# Side chain swaps in a minibinder for pyridoxamine 5'-phosphate oxidase

The target was pyridoxamine 5'-phosphate oxidase from Methanomicrobia.

Target sequence: MHVVQWHQVIITVKELPKKVQDLFNDDQAVKVLATQAKNGMLHAVPLGSLRALAPNTLIFANILAKETHANMEETLKRGGWVSALAIKGGEAYQVRCKAKTYMTSGPAYDRMSEVLKARGMTAAGVWLLEPIEVINQSPGPNAGKPM

Starting design: DKILEKIQKKLVEARDIVSEAIDLVREAMKKGKNKKKLEKILEKLQEIDNALFDAYFKVEDLMQ

Predicted complex (target, then binder):
Amino acid sequence: MHVVQWHQVIITVKELPKKVQDLFNDDQAVKVLATQAKNGMLHAVPLGSLRALAPNTLIFANILAKETHANMEETLKRGGWVSALAIKGGEAYQVRCKAKTYMTSGPAYDRMSEVLKARGMTAAGVWLLEPIEVINQSPGPNAGKPM
Amino acid sequence: DKILEKIQKKLVEARDIVSEAIDLVREAMKKGKNKKKLEKILEKLQEIDNALFDAYFKVEDLMQ
């Protein structure tokens, strides 16, 4: 059994650089979420609803992604990580995140619902993600480097 | 507007602090003791986070 002293465990949420937020919020960017099942199986899916709702919050809507949703529930339970990626042109940014919560109502759900309504969509709920680490994946000399 | 940006930054910082508290409550809940009382505390912390997020969006709407 591993014992972690709570008082010394400080989880610092990364504040996303503005250009990273802008790329995630660009509807022309490709956004991908990578998740992991309990048995270790990797899953990667494009999520058009994946956005930066605040400098310390990524959000995506649960519409028809049953496997992603199940993996997110397991990740929240075990305290694991997921990886979000936004790509457009010569820019690509990876954000490693913790699962924060799933919501079917409230201000974050309402804000995402406004975005989805413009596209004729309705979400069962929304996942909030807590950014921990930002990695530049743009091709070039900074590829793979922390931001 | 620099004041509005400063308000949003403080709201982000407040949400980070609440998130740390939520993480600690969830860690304590894994130990099983006081689980129902900790669930009520978690619910209250989530309500506080929702209120902070609502304030964040109201400030953002003023910046439009």

The structures and effects described here came from computer predictions, not measurements, and real binding may differ.

## Helix 2 and the patch around the target's Pro107

The D49Q/N50D variant was predicted to bind less avidly than the starting design. On the binder's second helix, Asp49 had formed a salt bridge with the target's Lys100, while Asn50 rested against its Pro107. The swaps moved a negative charge away from a lysine and toward a nonpolar ring. Either could have hurt, and the variant could not be placed reliably on the target.

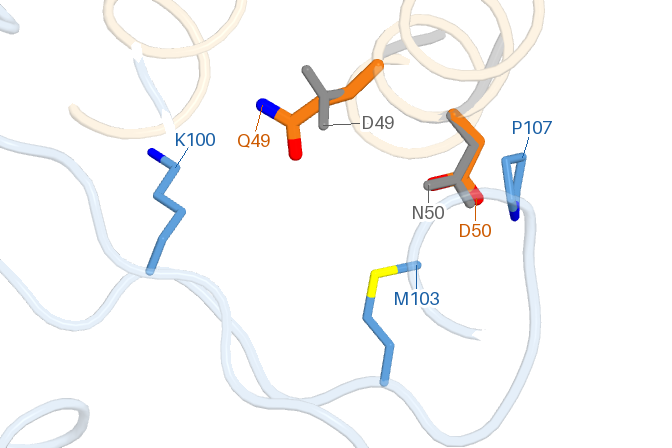
D49Q/N50D near the target's Lys100, Met103 and Pro107, with old side chains in gray, new ones in orange and target residues in blue. Each close-up shows one of several predicted models, with close polar atoms joined by dashes; a bond that most other predictions lack is treated as absent in the text.

For Y56Q/F57W, the predicted call was reduced binding. The binder's Tyr56 had covered the target's Ala54 and Pro55, and Phe57 had lain against its Leu53, Pro107 and Arg111. Glutamine gave up an aromatic face, while tryptophan needed more room. No dependable complex emerged to show which mattered.

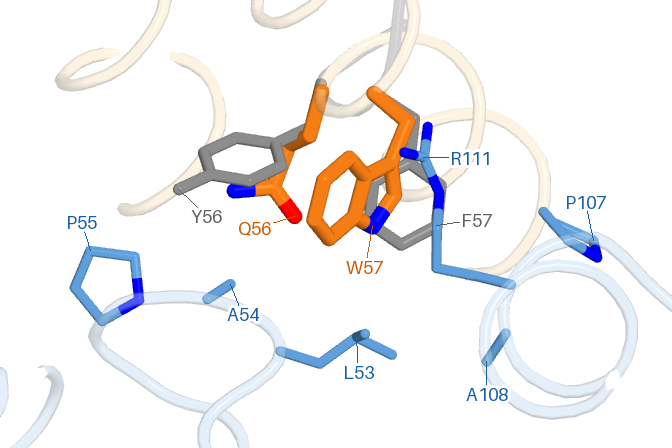
Y56Q/F57W overlaid on the earlier pose, near the target's Leu53, Ala54, Pro55, Pro107 and Arg111.

L24S/D61E behaved as a compromised binder in the model, with an uncertain position on the target. The binder's Leu24, on helix 1, had no lasting target contact, but serine there may have weakened the fold. Glu61 kept the charge that Asp61 had used to pair with the target's Arg111, though at a longer reach.

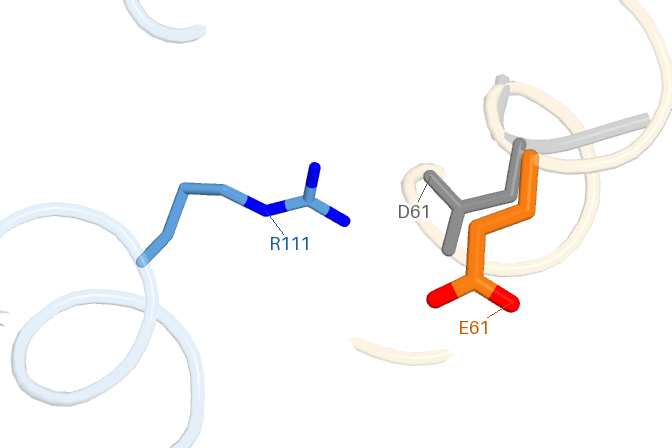
D61E overlaid on the earlier pose, beside the target's Arg111.

Against the target, S19A/F57D was expected to perform worse than the starting design. Ser19, on the binder's first helix, had only grazed the target's Lys100 and Glu130. The more drastic swap put a small, charged aspartate where Phe57 had covered the target's Leu53 and Pro107. That seemed the likelier problem, although the complex was too uncertain to inspect.

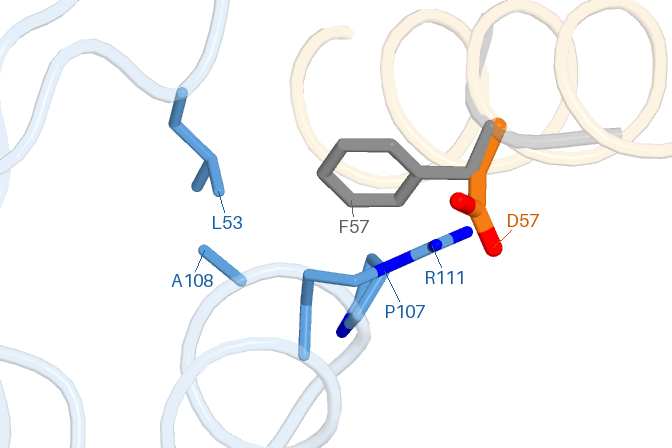
F57D in the earlier pose, with the target's Leu53, Pro107, Ala108 and Arg111.

Q46E/F57D was also predicted to bind less avidly, and it found no settled placement. The binder's Gln46 had just brushed the target's Thr101. The recurrence of Asp57 suggested that a possible charge pairing with the target's Arg111 could not replace the phenyl ring, though F57D was never tried alone.

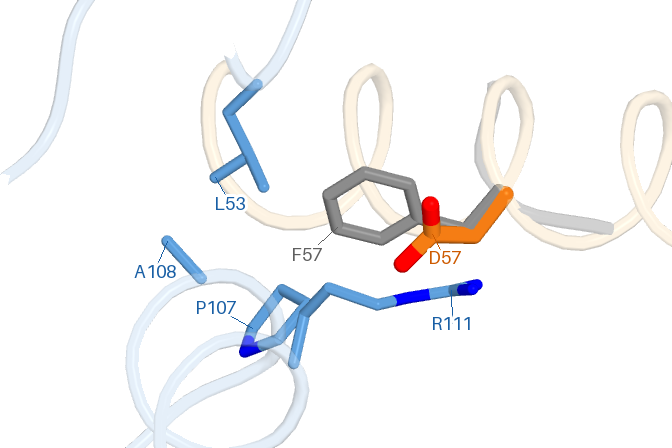
F57D from Q46E/F57D, superimposed near the target's Leu53, Pro107, Ala108 and Arg111.

N50D on its own drew a prediction of reduced binding. Aspartate is almost the same shape as asparagine, so charge was the likely culprit: the target's Pro107 offered nothing to compensate a partly buried carboxylate. This swap alone was enough to leave the binding mode in doubt.

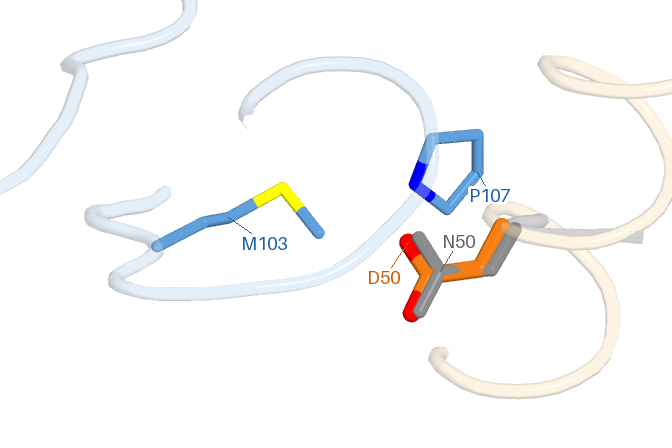
N50D overlaid on the earlier pose, near the target's Met103 and Pro107.

E27A/D54M came out as a poorer binder in the prediction. The binder's Glu27 had no regular partner on the target, while Asp54 had leaned on the target's Pro107. Methionine can suit a proline neighbor, so the old contacts did not explain the loss, and the new ones could not be trusted.

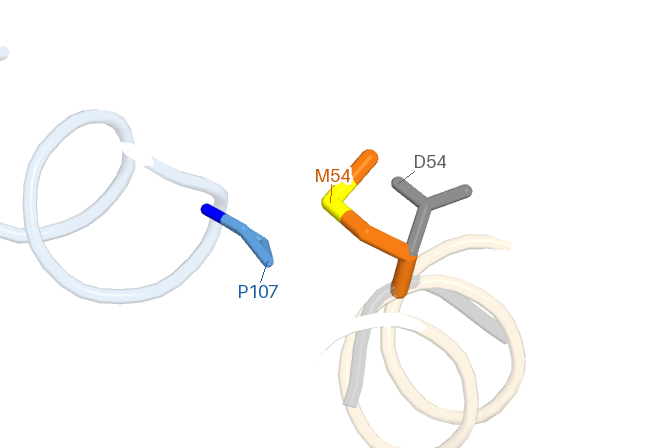
D54M in the earlier pose, next to the target's Pro107.

F53Q was computed to perform worse than the starting design. The binder's Phe53 had nestled among the target's Leu53, Ala54, Thr57 and Ala108. A flexible, polar amide was probably a poor substitute in this mostly nonpolar spot, and the model no longer docked the binder convincingly.

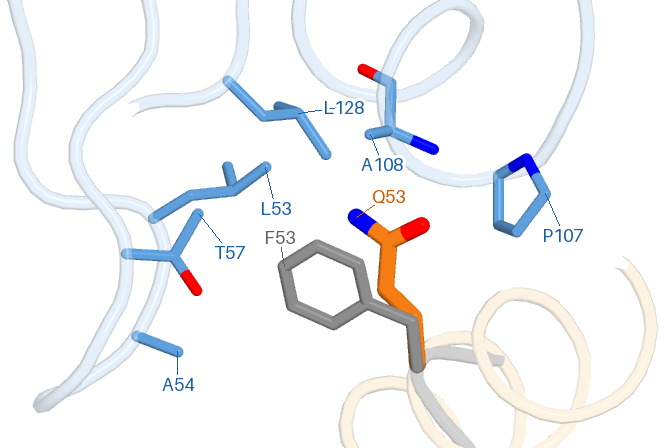
F53Q superimposed among the target's Leu53, Ala54, Thr57, Pro107, Ala108 and Leu128.

## Around the target's Asn56 and Thr57

R15M/D23S was predicted to bind less avidly than the starting design. On helix 1, Arg15 had hydrogen-bonded to the target's Asn56 and Thr57, and Asp23 had formed a salt bridge with its Lys98. Both also sat near like charges on the target, Lys100 and Glu130 respectively. Losing the polar bonds apparently outweighed any relief from repulsion, and the placement became unreliable.

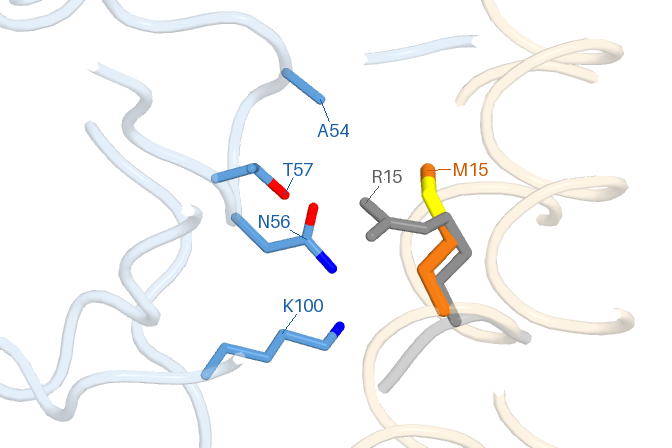
R15M overlaid on the earlier pose, near the target's Asn56, Thr57 and Lys100.

The predicted call for R15H was reduced binding, again without a clear docking position. Histidine can form hydrogen bonds, but its short, rigid side chain may not have met the target's Asn56 as arginine had. Removing most of the positive charge near the target's Lys100 was not sufficient to help.

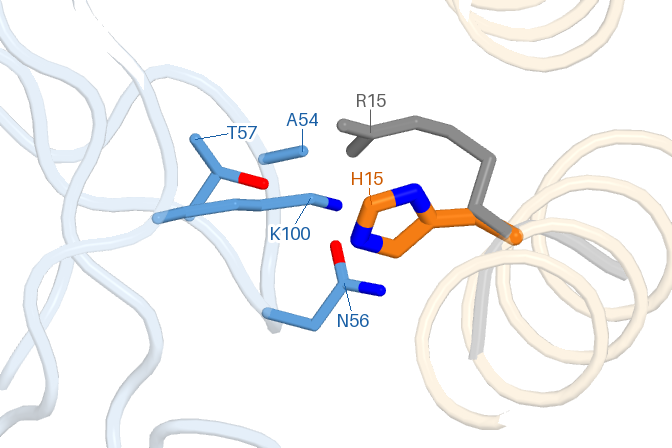
R15H in the earlier pose, beside the target's Asn56, Thr57 and Lys100.

F53V behaved as a compromised binder in the model, which could not settle on a complex. Valine kept the binder's position 53 nonpolar, but was probably too small to span the target's Leu53, Ala54, Thr57 and Ala108, and it favors helices less. Together with F53Q, this suggested that the site needed both bulk and hydrophobicity.

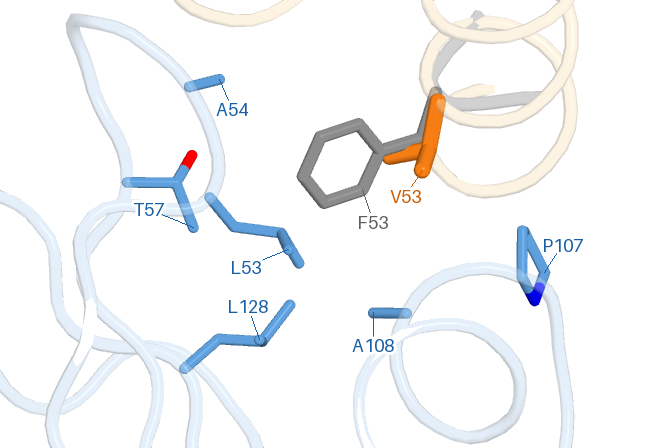
F53V superimposed near the target's Leu53, Ala54, Thr57 and Ala108.

## Helix 1 and the target's Lys100 and Glu130

Against the target, S19T/D54E was predicted to perform far better than the starting design. Where the binder's Ser19 had made only glancing contact, Thr19 hydrogen-bonded to the target's Lys100 and fitted against both Lys100 and Glu130. Its extra methyl group may have filled space and steadied the hydroxyl. Glu54 stayed against the target's Pro107, as aspartate had.

Elsewhere, the binder's Lys30 gained a hydrogen bond to the backbone of the target's Arg78, and the backbone of its Phe57 gained one to the target's Arg111. The credit could not be divided between the swaps, and both were carried forward in the best design so far.

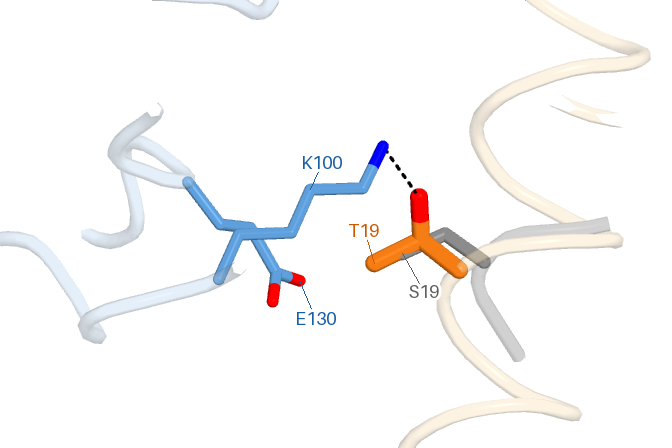
S19T beside the target's Lys100 and Glu130.

The V25T variant was predicted to bind less avidly than the best design so far. Neither residue at this helix 1 position kept in touch with the target, so contacts did not explain the result. Trading a methyl group for a hydroxyl may have loosened the binder's own packing.

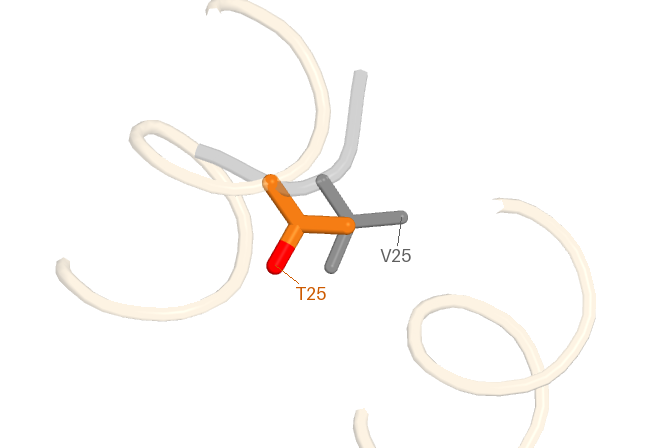
V25T on the binder, with no target residue close enough to draw.

For T19S/M29I, the prediction was reduced binding. The binder's Ser19 hydrogen-bonded to the target's Glu130, but lost threonine's bond to Lys100 and its snug fit against both residues. Position 29 stayed clear of the target before and after. The result fitted a role for threonine's methyl group, although Ile29 could have contributed.

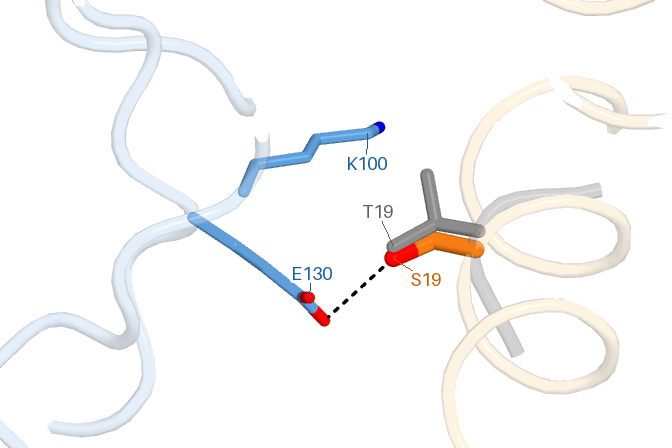
T19S between the target's Lys100 and Glu130.

T19Y/E20V was modelled as a weaker binder than the best design so far. Tyr19 still lay against the target's Lys100 and Glu130, but its hydrogen bond to Lys100 now involved the backbone. Val20 lost the faint contact Glu20 had with the target's Ile11. Lys100 also traded its salt bridge with the binder's Asp49 for one with Asp23, and was no longer close to the binder's Arg15. The bulky ring may have forced an unhelpful rearrangement.

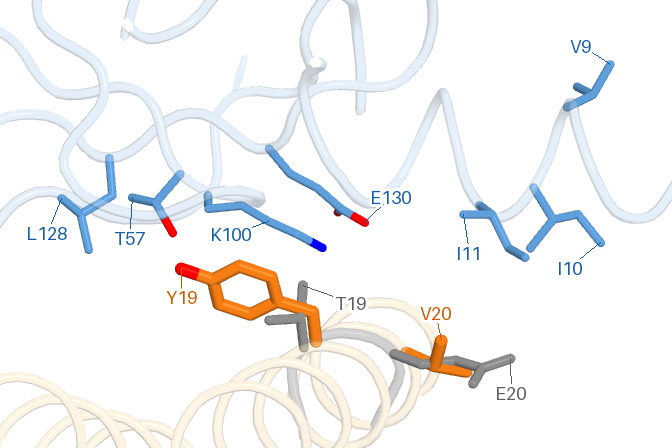
T19Y/E20V near the target's Ile11, Thr57, Lys100, Leu128 and Glu130.

## From the target's Arg78 to its Thr101 and Asn56

K30R was expected to perform better than the best design so far. The binder's Lys30 had lain against the target's Arg78 and hydrogen-bonded to its backbone. Arg30 kept the packing but bonded to the backbones of Leu76 and Lys77, at the end of a target helix. Arginine's branched tip is well suited to the carbonyls exposed at such a site, which may explain the gain. The binder's Glu60 also picked up a salt bridge with the target's Arg111. Arg30 was kept.

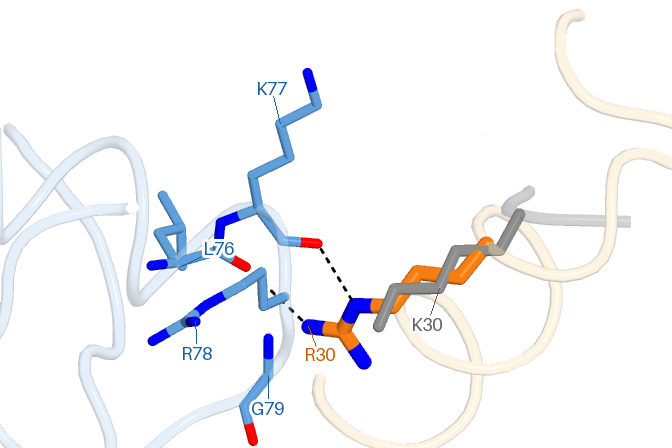
K30R beside the target's Leu76, Lys77, Arg78 and Gly79.

T19V was predicted to bind far less avidly than the best design so far. Valine matched threonine's shape and still touched the target's Lys100 and Glu130, but lacked the hydroxyl that had bonded to Lys100. The binder's Gln46 also lost a hydrogen bond to the target's Thr101, and its Phe53 lost contact with Ala54. This single swap was the clearest sign that shape alone was not enough between these charged residues.

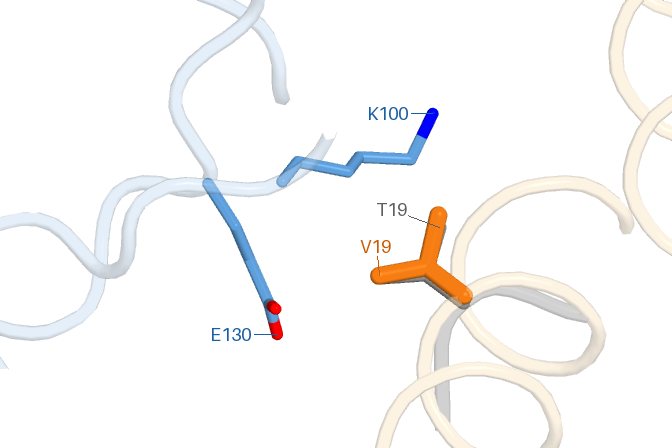
T19V next to the target's Lys100 and Glu130.

The predicted call for R26K/N50Y was sharply reduced binding, with no trustworthy complex. The binder's Arg26 had rested on the target's Leu76 and hydrogen-bonded to the backbone of its Lys100, a combination the shorter lysine might not manage. Tyrosine may also have been too large for Asn50's place against the target's Pro107. The two effects could not be separated.

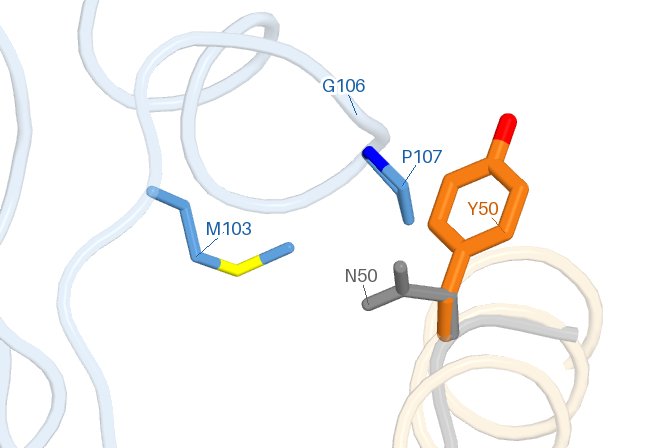
N50Y overlaid on the earlier pose, near the target's Met103, Gly106 and Pro107.

R15Q/Q46L behaved as an improved binder in the model, and both swaps were kept. The binder's Gln15 retained the hydrogen bond to the target's Asn56, gave up the one to Thr57, and removed a positive charge near Lys100. Glutamine may have offered a flexible polar tip that methionine and histidine lacked, though those were tried on the starting design. Leu46 replaced a hydrogen bond to the target's Thr101 with nonpolar contact.

The binder's Phe53 shifted from the target's Ala54 and Ala108 toward Pro107 and Leu128, and its Val12 lost a backbone hydrogen bond to the target's Asn56. Either swap could have driven the net gain.

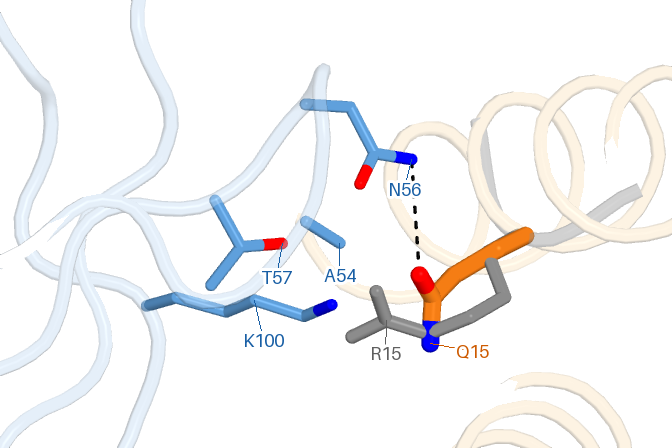
R15Q near the target's Ala54, Asn56, Thr57 and Lys100.

## The whole interface

The best design overall carried R15Q/S19T/K30R/Q46L/D54E. It was predicted to bind far better than the starting design, and its interface was modelled with confidence.

Final design: DKILEKIQKKLVEAQDIVTEAIDLVREAMRKGKNKKKLEKILEKLLEIDNALFEAYFKVEDLMQ

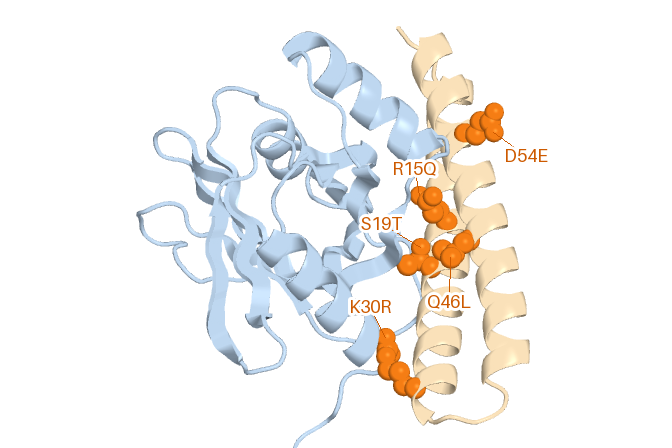
The final complex, with the target in pale blue, the binder in pale orange and side chains that differ from the start as orange spheres.

On the binder's helix 2, the predictions favored aromatic bulk at Phe53, against the target's Leu53, Thr57, Pro107 and Leu128. Tyr56 and Phe57 extended that surface, although they were only changed alongside other swaps. Neutral Asn50 suited the target's Pro107, and Leu46 and Glu54 arrived in favorable pairs.

On helix 1, they favored a compact side chain with both a hydroxyl and a methyl group at position 19, facing the target's Lys100 and Glu130. Arginine beat lysine at position 30 and remained at 26, each bonding to target backbone. Neutral, polar Gln15 served the target's Asn56, possibly helped by its partner swap. Acidic binder residues met the target's positive charges: Asp23 with Lys98, Asp49 with Lys100, and Glu60 and Asp61 with Arg111.

The predictions argued against shrinking Phe53 or making it polar, placing a negative charge at binder position 50, and removing the hydroxyl of Thr19. More tentatively, they disfavored aspartate at 57 and polar replacements for Leu24 and Val25, which may support the binder's fold from outside the interface.